The starting design is an 88-residue helical minibinder that lays its first and third helices against the target, a bacterial protein with a thymidylate synthase/dCMP hydroxymethylase domain. All structures and binding effects here are computed, and none has been tested by experiment.

Target: MFTVTAHTLGECWQKCIETVLAEGVRHYDEDVAIYEVLGLCVEIERPSSEDLFIESVGDHQVINKMLEKFSKGVVMNDRPFTYGQLIYDMNGVDQFEWMLKRLRDKPETKSATISLVTPGLDDLNLPCLSTLDAKIRNGELHLQFFFRSQNIFGRQYANFLALATLFESLADRAGASVGSMSGYIASAHIYEYDIADARKLIGTQAIQVTDQYYFKGPASVRT

Starting design: SKGEMILAAAVELLAYIQEAVDDVFERARKNGGISDKDRALLKELLKQAKESKAAVESASNRDTDTAQRIIILLEGAIRILERVIKQK

The binder's first helix runs from target Y213 past L52 to E50 and V178. Its third helix meets the target around Q205 and along the stretch from E50 to S56. Every edit is to the binder, and each design is compared with the working design, the best so far.

Does A15F with Y16M strengthen the binder's hold? In the first helix, A15 rests on target Y213 and Y16 on target P218.

Prediction: No, binding gets weaker, and the design has no reliable pose. Phenylalanine may crowd a space suited to alanine, or the tyrosine ring may be missed. The two effects cannot be separated.

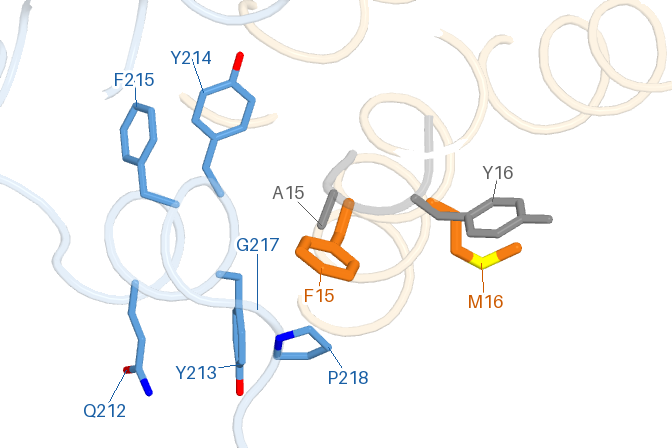
A15F and Y16M near target Y213 and P218, with old side chains gray, new ones orange and target residues blue. These views use one predicted model apiece and draw its polar contacts as dashes; only those that persist from model to model count as bonds in the text.

Should I prioritize Y16M with Q18H? Y16 touches target P218, while Q18, also in the first helix, lies against target L52 and hydrogen-bonds to the backbone of E50 and L52.

Prediction: No, binding falls sharply and the placement is uncertain. Histidine probably cannot reproduce the backbone bonds of glutamine's amide, though Y16M, shared with the previous design, may also be responsible.

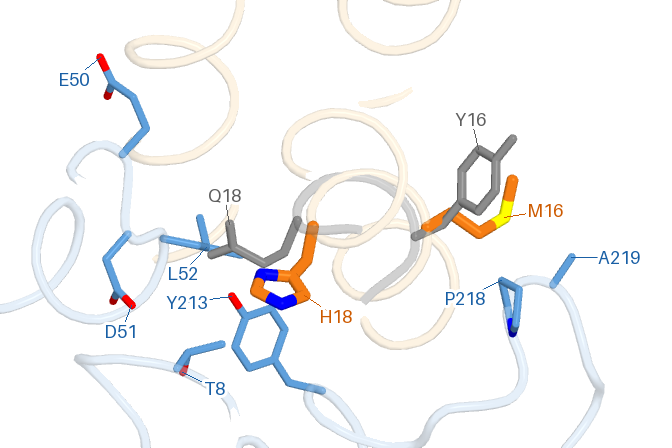
Q18H and Y16M, overlaid on the earlier pose, near target E50, L52 and P218.

Is binding lower or higher after E12Q with I72W? E12, in the first helix, has no lasting target contact. I72, in the third, touches target S56 and bonds to it through the backbone.

Prediction: Much lower, with no dependable pose. Tryptophan's bulk beside S56 is the likelier cause, although neither edit is tried alone.

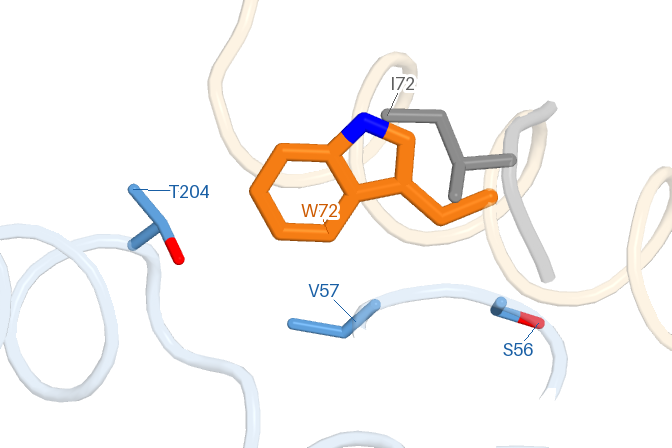
I72W beside target S56, V57 and T204.

Do V11N and I80H tighten the binder's grip? V11, in the first helix, meets target Y213. I80, in the third, sits against target E50, L52 and E55.

Prediction: No, binding is far weaker, and no clear arrangement emerges. Both edits put polar groups where hydrocarbon side chains met the target, plausibly spoiling the packing at either site.

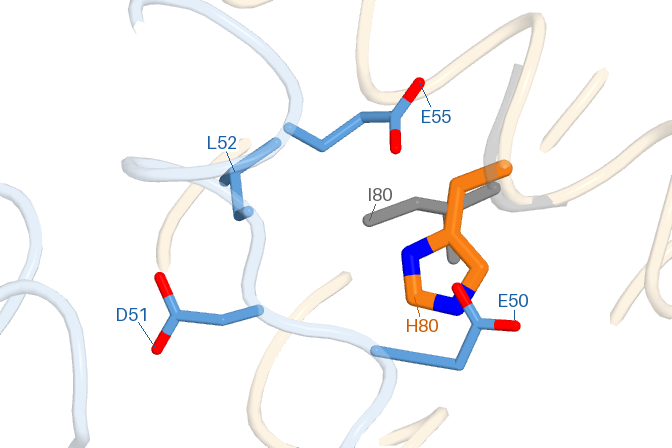
I80H, overlaid on the earlier pose, near target E50, L52 and E55.

Is R79F worth prioritizing? R79, in the third helix, forms a salt bridge with target E55 and a hydrogen bond to its backbone.

Prediction: No, binding drops steeply and the pose becomes unreliable. Phenylalanine offers neither a charge nor a hydrogen-bond donor, so this single edit suggests that the link to E55 is an anchor.

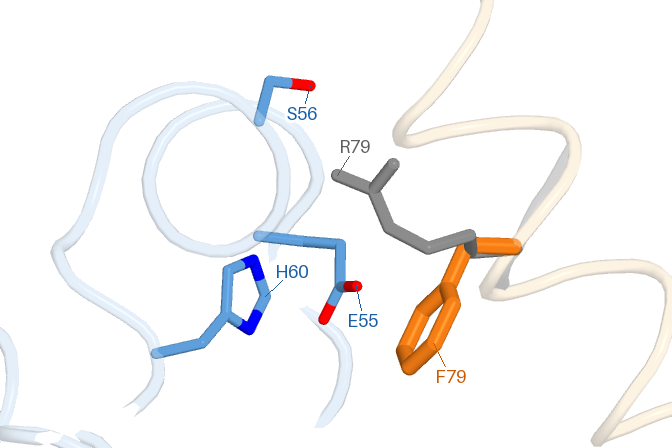
R79F, overlaid on the earlier pose, near target E55, S56 and H60.

Where does binding go after E26Y with R79H? E26, in the first helix, only grazes target S177 and V178, while R79 holds target E55.

Prediction: Far lower, without a trustworthy pose. Histidine is shorter than arginine and mostly uncharged, so it probably loses the same anchor. The share of E26Y is unknown.

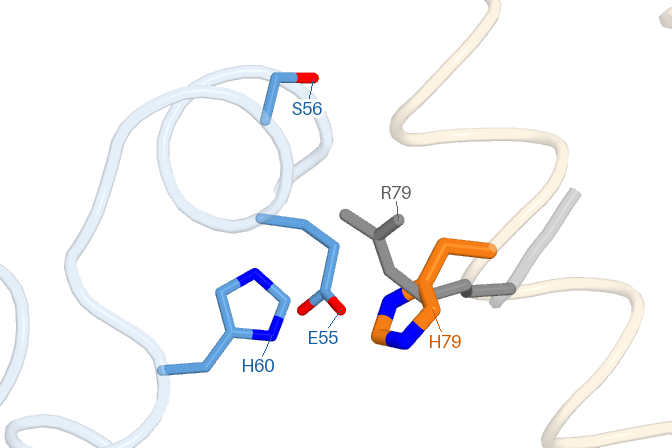
R79H beside target E55, S56 and H60.

Does I80M strengthen the hold? The branched I80 lies against target E50, L52 and E55.

Prediction: No, binding stays roughly where it was, and I80 is kept. M80 retains E50 and L52 but leaves E55, while binder R79 picks up target H60. A flexible hydrophobic side chain seems an adequate substitute.

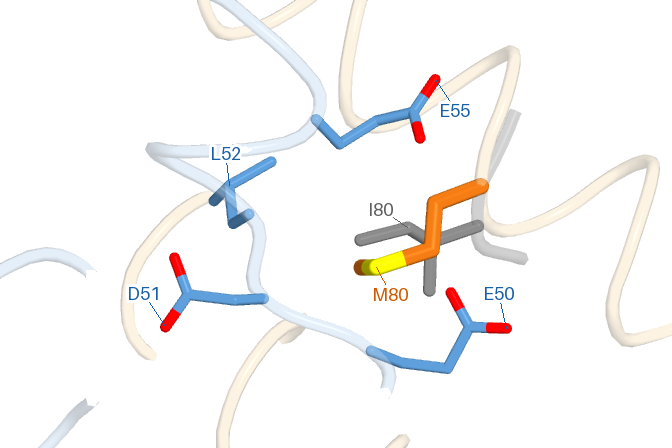
I80M among target E50, D51, L52 and E55.

Should V11A move up my list? V11 rests against the aromatic ring of target Y213.

Prediction: No, binding falls. A11 still reaches Y213, but its lone methyl group probably covers less of that residue than valine does.

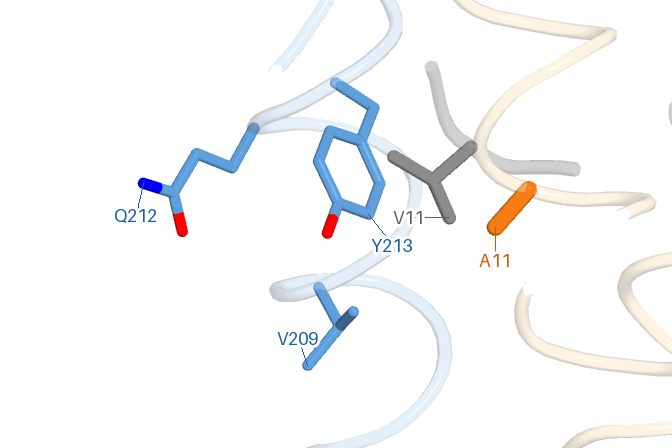
V11A near target V209, Q212 and Y213.

Is binding lower or higher with T66S? T66, in the third helix, hydrogen-bonds to target Q205.

Prediction: Neither, it is essentially the same, and T66 stays. Serine keeps the hydroxyl and the bond, so threonine's methyl group appears to add little.

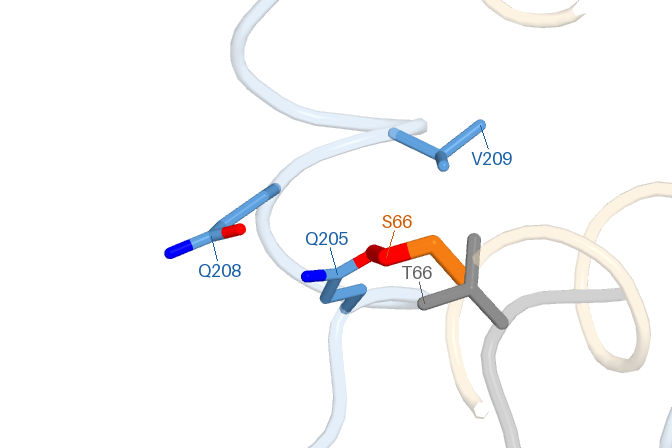
T66S near target Q205, Q208 and V209.

Do F25L and R69N strengthen the hold? F25, in the first helix, touches target E50, and R69, in the third, touches target A206.

Prediction: Yes, greatly, and this becomes the working design. L25 and N69 keep the same partners, and binder L73 loses a backbone hydrogen bond to target S56, so the contacts do not explain the gain. Smaller side chains may let the helices settle better, but neither edit can be credited alone.

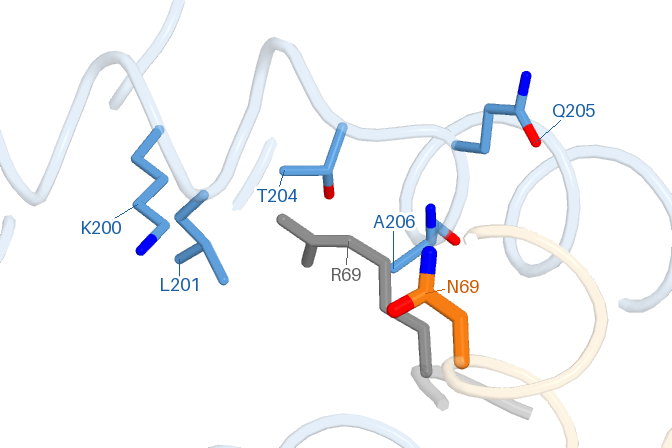
R69N near target T204, Q205 and A206.

Should I prioritize R79E with I80N? R79 pairs with target E55, and I80 lies on target E50, L52 and E55.

Prediction: No, binding falls a long way, with no convincing pose. Glutamate would put a negative charge opposite E55, and asparagine would give up hydrophobic contact with L52. Either could account for the loss.

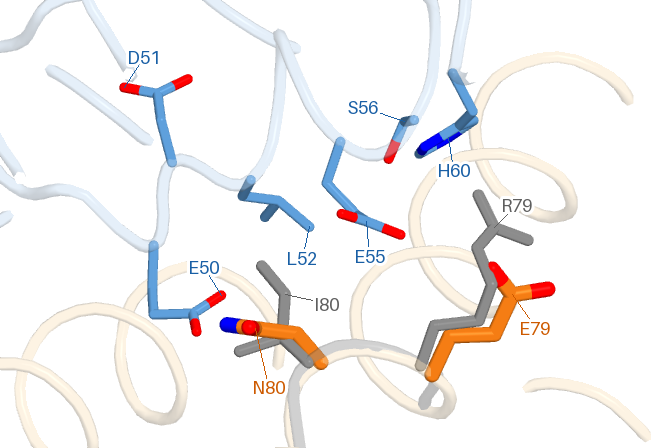
R79E and I80N, overlaid on the earlier pose, near target E50, L52 and E55.

Does Q87M leave binding lower or higher? Q87, in the binder's tail, just brushes target E50.

Prediction: Neither, and the edit is not carried forward. M87 is equally peripheral, which probably explains the lack of effect. Elsewhere, binder Y16 and L73 regain contact with target P218 and F53, respectively, without evident benefit.

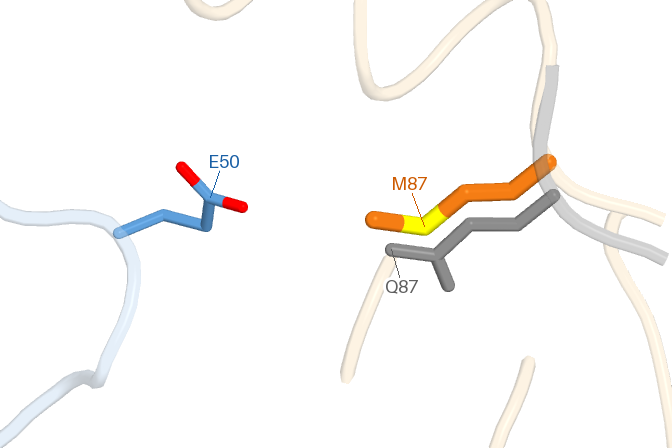
Q87M beside target E50.

Does I72T improve the grip? I72 sits against target S56.

Prediction: No, binding is about level, and I72 remains. Threonine, branched like isoleucine, still touches S56. This spot seems to accept a compact side chain whether polar or hydrophobic.

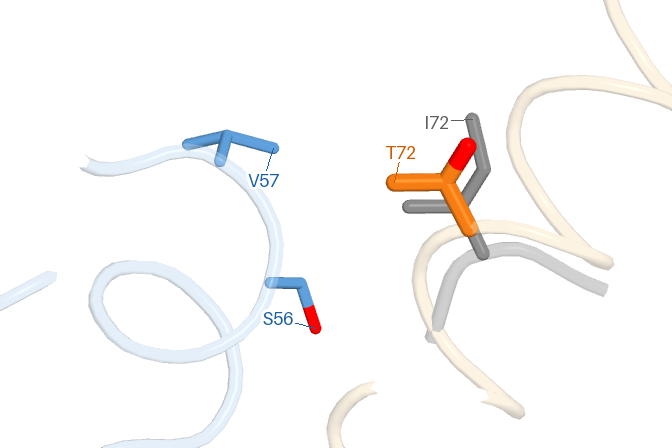
I72T beside target S56 and V57.

Is R29S one to prioritize? In the working design, R29 of the first helix touches target V178 and E168, forming a salt bridge with the latter.

Prediction: No, binding declines. S29 makes no lasting target contact, presumably because it lacks both the reach and the charge to engage E168.

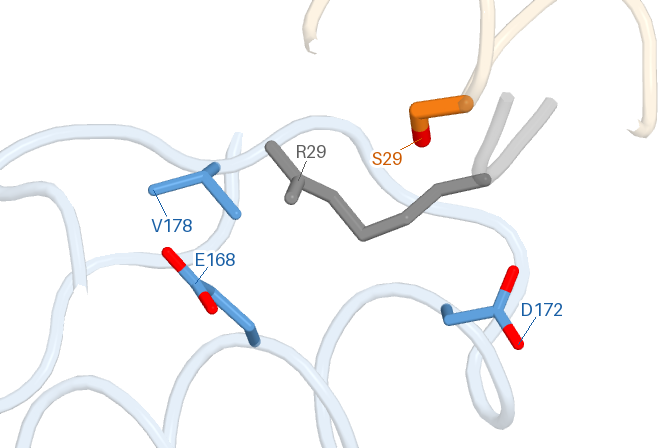
R29S near target E168, D172 and V178.

Is binding lower or higher after E12A with L25M? E12 has no consistent target partner, and L25 lies against target E50.

Prediction: Essentially the same, so neither edit is kept. A12 remains without a partner and M25 still meets E50, suggesting that either aliphatic side chain serves at position 25.

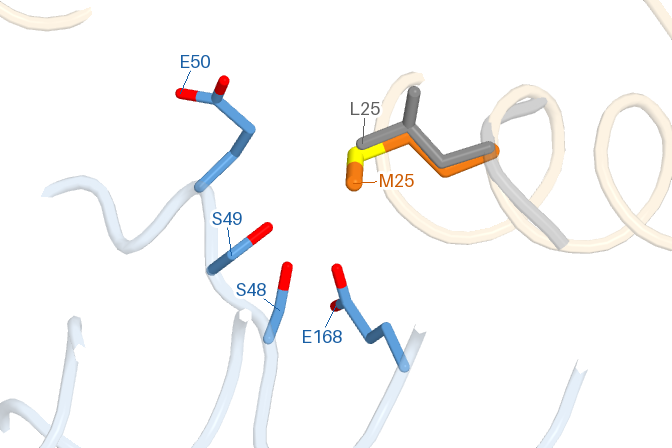
L25M near target S48, E50 and E168.

Do I80R and R83Y strengthen the hold? I80 contacts target E50, L52 and E55, and R83, a turn further along the third helix, forms salt bridges with both glutamates.

Prediction: No, binding is much weaker and the pose is in doubt. Tyrosine cannot form those bridges, and arginine at 80 may fit poorly against L52. Shifting the positive charge by a turn apparently does not compensate.

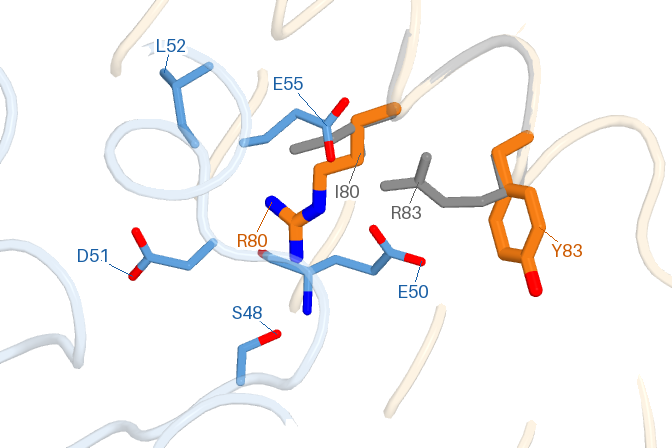
I80R and R83Y, overlaid on the earlier pose, near target E50, L52 and E55.

Should I prioritize D22T? D22, in the first helix, lightly touches the target loop residues R46, S48 and E50.

Prediction: Yes, binding rises substantially, and this becomes the working design. T22 settles against R46, while binder E19 gains a salt bridge to target R46 and a hydrogen bond to target H7. Removing a negative charge near E50 may ease repulsion and leave R46 free to pair with E19.

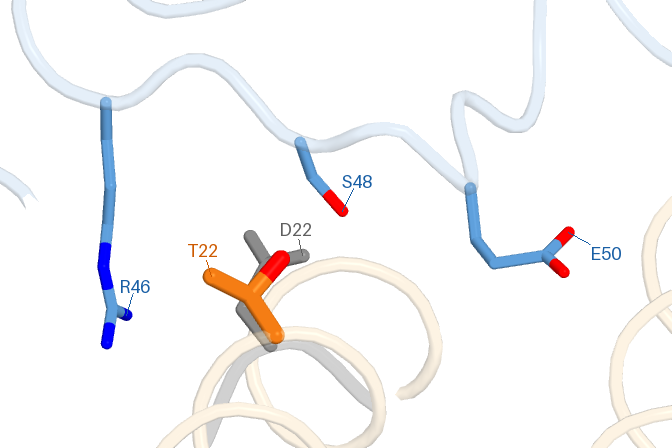
D22T beside target R46, S48 and E50.

The best design overall carries D22T, F25L and R69N. It has a confidently modelled interface and is predicted to bind far better than the starting design.

Final design: SKGEMILAAAVELLAYIQEAVTDVLERARKNGGISDKDRALLKELLKQAKESKAAVESASNRDTDTAQNIIILLEGAIRILERVIKQK

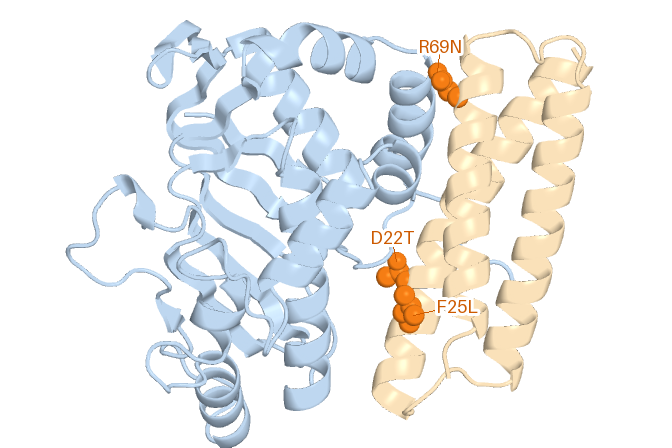
The whole final complex, with the target pale blue, the binder pale orange and side chains that differ from the start as orange spheres.

What does this target want from a binder? The predictions favor long, positive side chains facing its glutamates: R79 for target E55, R29 for target E168 and, on less direct evidence, R83 for target E50 and E55. They favor hydrophobic packing between those charges, with valine over alanine at 11 against target Y213, and isoleucine or methionine at 80 against target L52. Near target R46 they prefer neutral threonine at 22, with binder E19, D23 and E26 supplying the salt bridges. L25 and N69 are favored as a pair, and methionine also serves at 25.

Binder positions 12, 66, 72 and 87 appear to tolerate modest changes. The predictions argue against replacing R79 or shortening V11 or R29. From paired edits only, they also caution against bulky rings at 15 or 72, polar or charged residues at 80, and giving up Y16 or the backbone hydrogen bonds of Q18.